Interviewer: What is the target, and where does the binder sit?

Designer: It is antitoxin igA-2 from Betaproteobacteria, or possibly one domain of it. A 79-residue minibinder lays its third and fourth helices against a largely helical patch of nonpolar and polar side chains. All structures and binding changes here are computed, not measured.

Interviewer: The target sequence is: MSRMINEALETMRGLHDVGAVNKQTLRDFETQCLPPPAYTAEMIRRLRENLHISQAVFAAYLNASISTVQKWENGDKKPSGAAARLLSVIERKGLEVLV

The starting binder is: SVEEKRLKLGEKIIDYLKNGDETDETVDEAYEEFLEIIDEKFGAGSETYKEFIEAFEHFSGASPKIRLYLLLIATIIIQ

Predicted complex (target, then binder):
């Protein structure tokens, strides 16, 4: 979770503590602050291997470059929020959801 | 000034939330104003500008109400 989102969450909790925001709104905000599962390099590699596809094919499904997938799998880069959400959908539902 | 724009934007967002004006249109208006403020204060090439863009993209699937709360908090954070 980014530093900016963590700061926003702390501020939102403070607003709830003083009665400016109700509990349901705080819970909805907290849900949106949650990253998709924090994908480590190993988790991304396992996900792709469990799908039995190459890095090139995986990149194509994610609409990402091969270089991006390689950097994720060697730990040089972490998926963006949008990419991490897409990875979590693929993990739960498989590649068929992307067609 | 940047500070005056920041305070006015915060007040506008509070009014939207109070009046139930929680729509994609009010979110887009507030977001455009916020981007102008952080561009003026930090520059569009700055790391701070990029961090806010990424945060708002993270919330792109949230309801208009939640996105307005994120924008309100963002005006507080950049003080």
């Amino acid at each position: 979770m980014s530093r900016m989102i963590n700061e926003a969450l702390e501020t939102m909790r403070g607003l709830h503590d003083v009665g400016a925001v109700n509990k349901q709104t705080l819970r909805d905000f907290e849900t949106q602050c949650l990253p998709p599962p924090a994908y480590t390099a190993e988790m991304i590699r396992r996900l792709r291997e469990n799908l039995h596809i190459s890095q090139a094919v995986f990149a194509a499904y994610l609409n990402a470059s091969i270089s991006t997938v390689q950097k994720w799998e060697n730990g040089d880069k972490k998926p963006s929020g949008a990419a991490a959400r897409l990875l979590s959908v693929i993990e739960r539902k498989g590649l068929e959801v992307l067609v | 000034s940047v500070e005056e724009k920041r305070l006015k934007l915060g007040e506008k967002i509070i009014d939207y939330l109070k009046n139930g004006d929680e729509t994609d249109e009010t979110v887009d208006e507030a977001y455009e104003e916020f981007l102008e403020i952080i561009d003026e204060k930090f520059g569009a090439g700055s790391e701070t500008y990029k961090e806010f863009i990424e945060a708002f993209e993270h919330f792109s699937g949230a309801s208009p109400k939640i996105r307005l709360y994120l924008l309100l908090i963002a005006t507080i954070i950049i003080q």

Take H58L with I66R. The binder's His58, in helix 3, touches target Ile5 and hydrogen-bonds with Arg85 and the Gln32 backbone. Its Ile66, in helix 4, rests on target Asp28 and Phe29. Does the pair improve binding, or is it a liability?

Designer: It's a severe predicted liability, leaving no reliable binding arrangement. Losing histidine's polar ring or putting a charge beside target Phe29 could each be responsible.

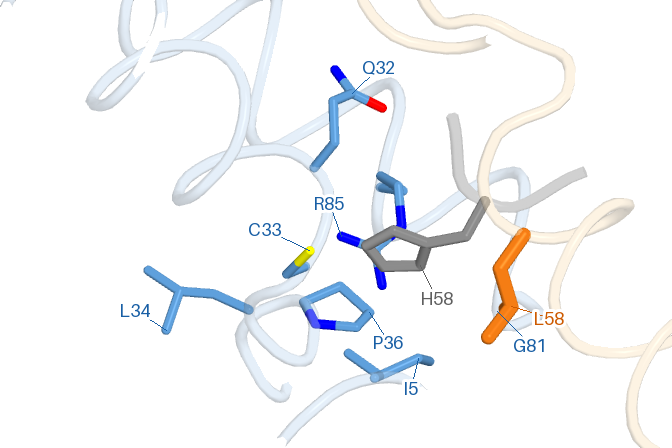
H58L is shown near target Ile5, Gln32 and Arg85, with the old side chain gray, the new one orange and target residues blue. Throughout, dashed lines are the polar contacts of just the one model drawn; the description keeps to bonds found in a majority of the models.

Interviewer: Is binding lost with I66F alone, at that contact with target Asp28 and Phe29?

Designer: Yes, predicted binding declines sharply, and the binder's placement becomes uncertain. Phenylalanine is still hydrophobic, so size or shape is the likely problem.

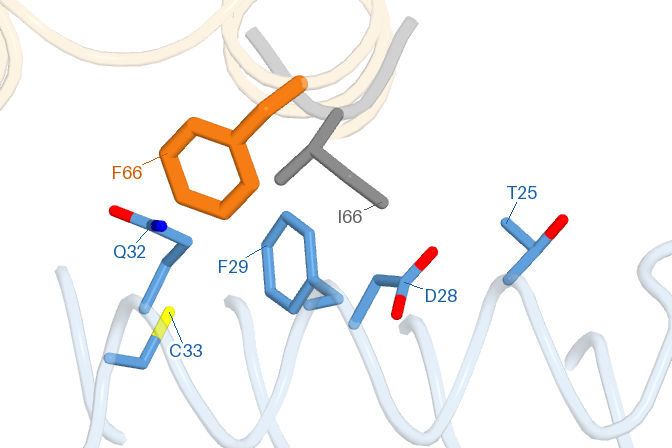
I66F is shown beside target Asp28, Phe29 and Gln32.

Interviewer: Suppose I say that pairing I66F with F52Y, where helix 3 meets target Met4, would impair recognition. True?

Designer: True, modelled recognition is badly impaired, with no dependable complex. I66F does that by itself, so this says little about the tyrosine.

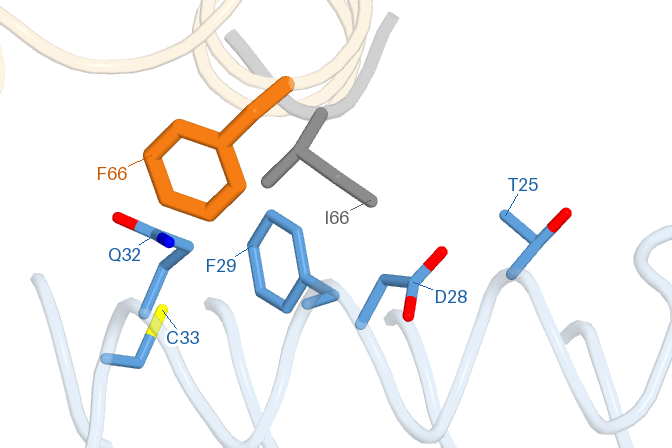
I66F is shown for this variant with target Thr25, Asp28 and Phe29.

Interviewer: The binder's Phe59, in helix 3, lies against target Phe29, Gln32 and Cys33. Does F59Q help or hurt?

Designer: It hurts predicted binding greatly, and no convincing placement emerges. A flexible, polar amide probably cannot replace the ring's broad nonpolar face.

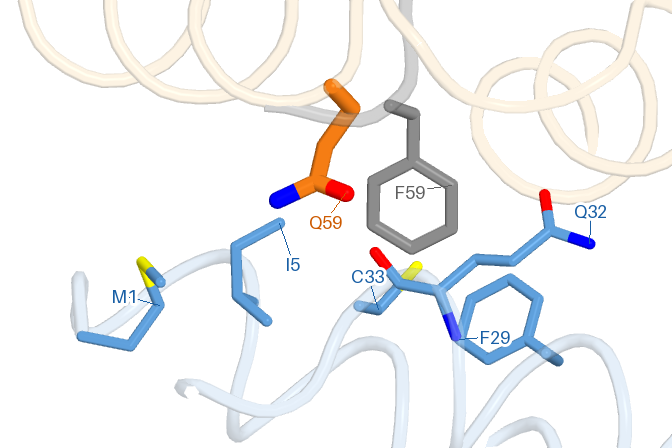
F59Q is shown with target Ile5, Phe29, Gln32 and Cys33.

Interviewer: In binder helix 4, Ile73 touches target Ala8, Thr11, Met12 and Phe29, while Ala74 has no steady partner. Is binding lost with I73T and A74I?

Designer: No, the prediction shows a gain, and this variant replaces the start as the working design. Thr73 keeps those contacts except Phe29, and Ile74 grazes target Met4 and Ala8. The binder's Phe59 also reaches target Ile5, and its Ile77 reaches target Ala8. Shifting bulk from 73 to 74 may seat the helix better, but neither swap can be credited alone.

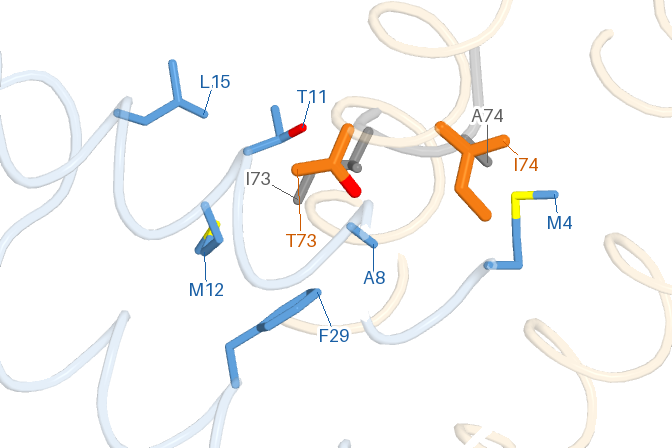
I73T and A74I are shown with target Met4, Ala8, Thr11 and Met12.

Interviewer: L7K in helix 1 and P64A in helix 4 replace residues with no lasting target contact. Would they impair recognition?

Designer: Recognition is expected to stay steady. The new residues also stay off the target, which probably explains it. Neither is kept.

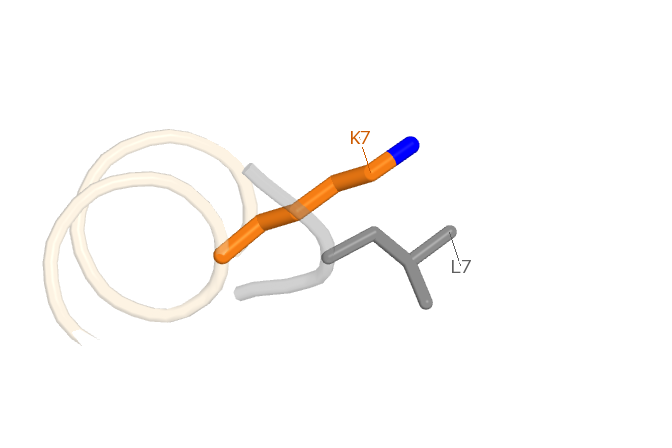
L7K is shown with no target residue close enough to draw.

Interviewer: Does I77V, trimming a helix 4 side chain that meets target Glu7 and Ala8, improve binding or weaken it?

Designer: Neither; it's neutral in the prediction. Valine keeps the Glu7 contact and loses Ala8, suggesting that the extra reach matters little. The working design retains Ile77.

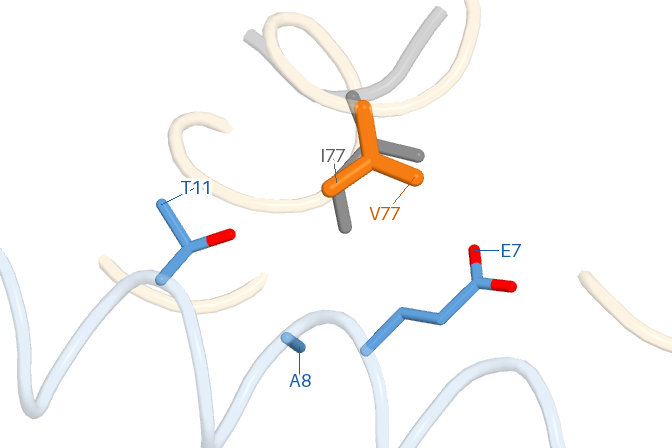
I77V is shown beside target Glu7, Ala8 and Thr11.

Interviewer: The binder's Phe34, in helix 2, makes no steady target contact. Is binding lost with F34L?

Designer: No, computed binding improves, and the swap joins the working design. Leu34 stays off the target too, but binder Glu51 and Ile74 now settle against target Met4. A smaller side chain may let the helices adjust, though no direct contact at 34 explains the gain.

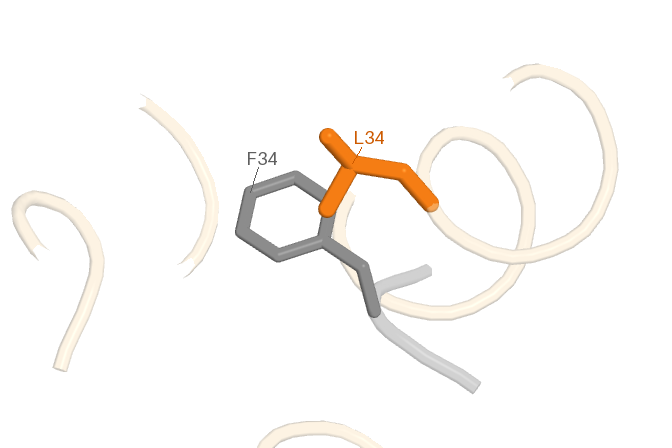
F34L is shown with no target residue within drawing range.

Interviewer: Binder Ile66 now touches target Asp28, Phe29 and Gln32, and Leu70, a helical turn along, also meets Phe29. I66W with L70H would impair recognition. True?

Designer: True, predicted recognition suffers greatly, with no credible docked structure. A bulky indole and a polar imidazole may both fit poorly around target Phe29.

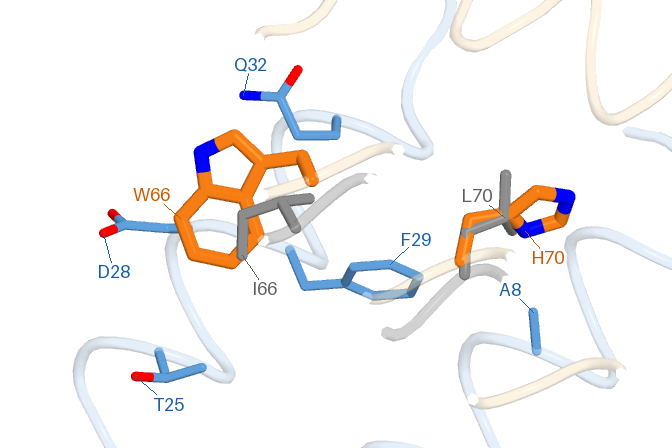
I66W and L70H are shown with target Asp28, Phe29 and Gln32.

Interviewer: Is F52W, enlarging the binder ring that rests on target Met4, an improvement or a liability?

Designer: It's a predicted liability. Tryptophan only brushes Met4, and binder Phe59 loses target Ile5. The larger ring seems unable to sit as closely.

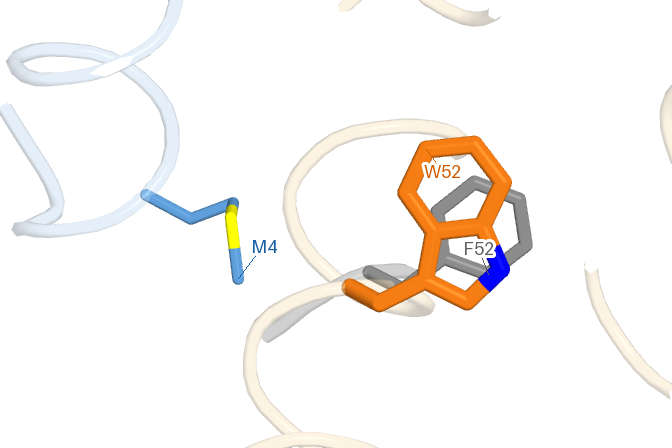
F52W is shown next to target Met4.

Interviewer: Is binding lost with L70W, replacing the leucine against target Phe29?

Designer: Yes, modelled binding falls steeply, and the binder finds no clear position. There is probably too little room for tryptophan.

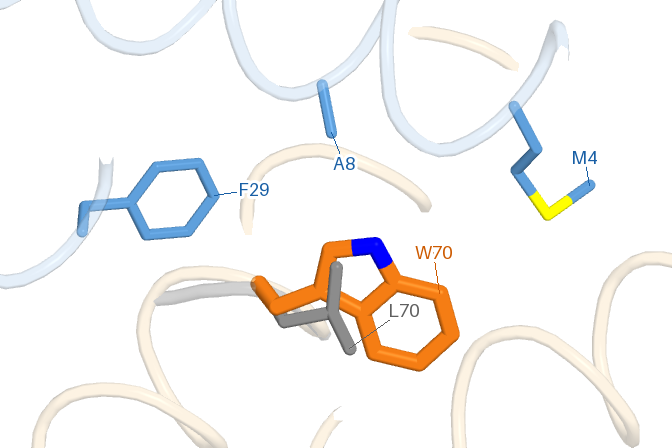
L70W is shown with target Met4, Ala8 and Phe29.

Interviewer: In binder helix 3, Glu51 forms a salt bridge with target Arg3 and touches Met4, while Phe56 has no steady target contact. E51Q with F56H would impair recognition. True?

Designer: Not true; predicted recognition holds steady. Gln51 loses the salt bridge but still touches Met4 and hydrogen-bonds to its backbone, which may compensate. His56 stays off the target. Neither swap is carried forward.

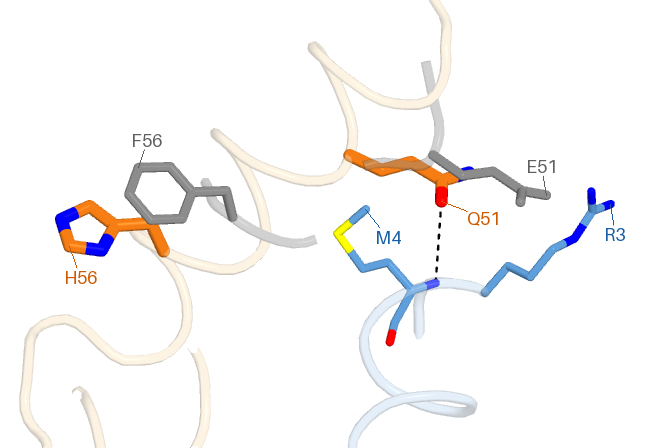
E51Q and F56H are shown with target Arg3 and Met4.

Interviewer: Do I66K and L70Q, replacing the aliphatic pair around target Phe29, help or hurt?

Designer: They hurt severely in the prediction, which gives no trustworthy complex. Charged and polar groups likely make poor partners for that ring here, although their effects can't be separated.

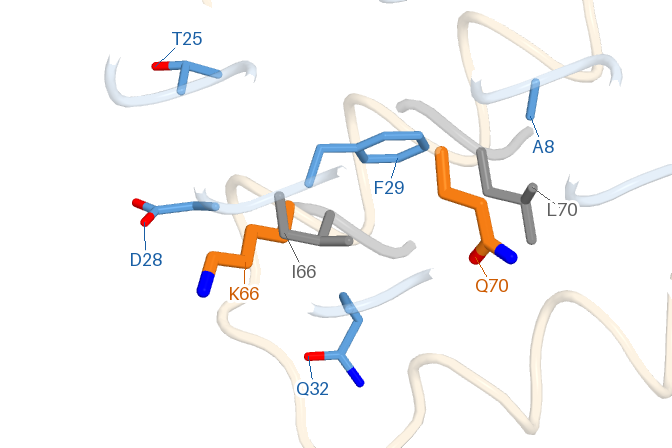
I66K and L70Q are shown near target Asp28, Phe29 and Gln32.

Interviewer: Binder Phe59 covers target Ile5, Phe29, Gln32 and Cys33, and binder Thr73 meets Ala8, Thr11 and Met12. Is binding lost with F59V and T73N?

Designer: Yes, computed binding drops sharply. Asn73 keeps threonine's partners, but Val59 only skims Gln32 and Cys33. Binder His58 loses a hydrogen bond to the target's Leu34 backbone, though binder Ala55 picks up target Met4. The missing ring is the likelier cause, but asparagine may contribute.

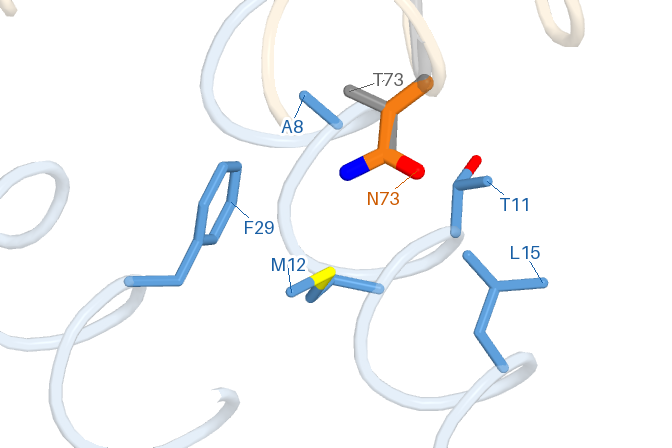
T73N is shown with target Ala8, Thr11 and Met12.

Interviewer: Would F59I alone, replacing that same ring, impair recognition?

Designer: It would, according to the prediction. Isoleucine holds only target Gln32. Again binder Ala55 gains target Met4 while binder His58 loses its bond to target Leu34. Being hydrophobic seems insufficient without phenylalanine's reach.

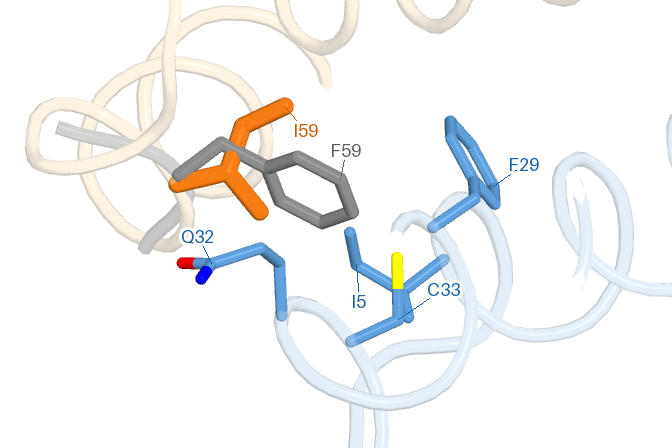
F59I is shown beside target Ile5, Phe29, Gln32 and Cys33.

Interviewer: E4D in helix 1 and D21E in a loop change binder residues without steady target contacts. Improvement or liability?

Designer: Neither; they're predicted to be neutral, and aren't kept. Both preserve the charge and remain off the interface, so the target probably sees little difference.

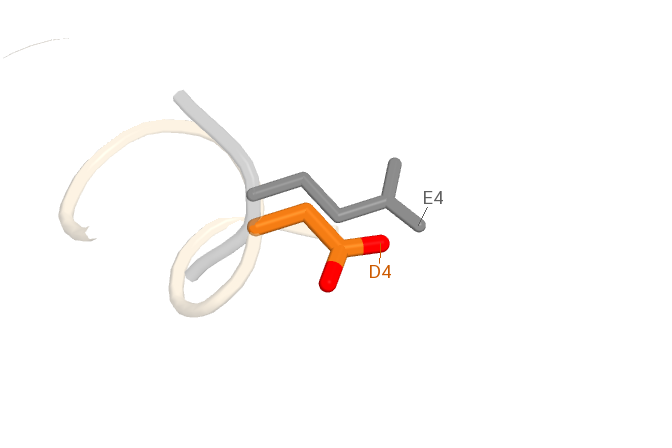
E4D is shown with no target residue near enough to include.

Interviewer: Is binding lost with F59W, putting a larger ring against target Ile5, Phe29, Gln32 and Cys33?

Designer: Yes, predicted binding declines greatly. Tryptophan keeps all those partners, but neighbouring binder His58 loses target Ile5 and its hydrogen bonds to the Gln32 and Cys33 backbone. The extra bulk probably displaces the histidine.

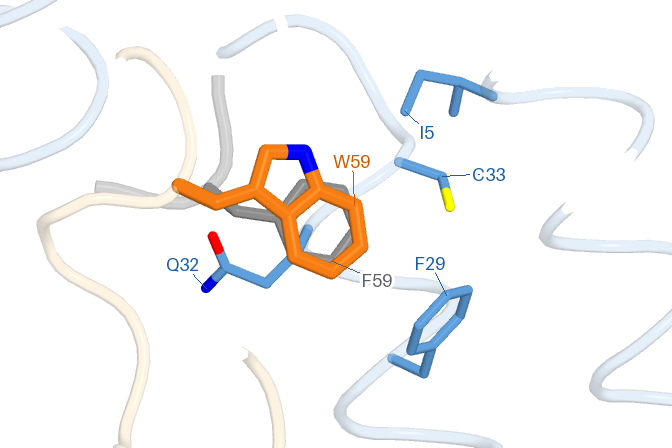
F59W is shown among target Ile5, Phe29, Gln32 and Cys33.

Interviewer: Which design comes out best overall?

Designer: The one carrying F34L, I73T and A74I, predicted to bind far better than the start, with a confidently modelled interface: SVEEKRLKLGEKIIDYLKNGDETDETVDEAYEELLEIIDEKFGAGSETYKEFIEAFEHFSGASPKIRLYLLLTITIIIQ

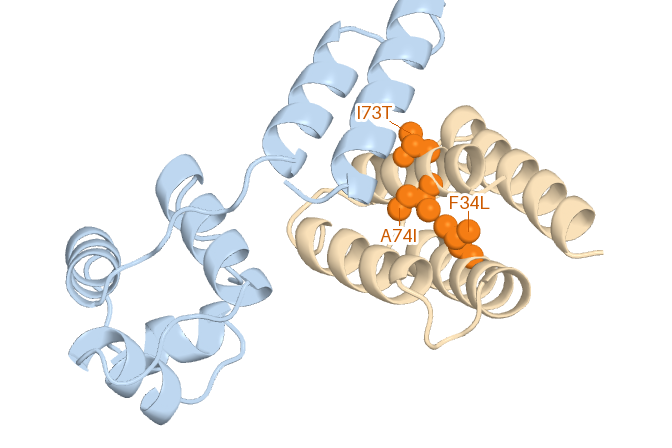
The final complex is shown with the target pale blue, the binder pale orange and the F34L, I73T and A74I side chains as orange spheres.

Interviewer: So what does this target want from a binder?

Designer: The predictions favor a closely fitted nonpolar surround for target Phe29: phenylalanine at binder position 59, isoleucine at 66 and leucine at 70, alongside Tyr69, which no variant tests. Binder His58 appears to need room to hydrogen-bond to the target backbone from Gln32 to Leu34.

Along the target helix bearing Met4 and Ala8, they favor phenylalanine over tryptophan at binder position 52, and threonine at 73 paired with isoleucine at 74. Leucine at 34 seems to help indirectly. Position 77 accepts valine, and the salt bridge from 51 looks replaceable.

They argue against larger rings at 52, 59, 66 or 70, shorter aliphatic side chains at 59, and polar or charged replacements at 59, 66 or 70, though at the last two those appear only in paired swaps.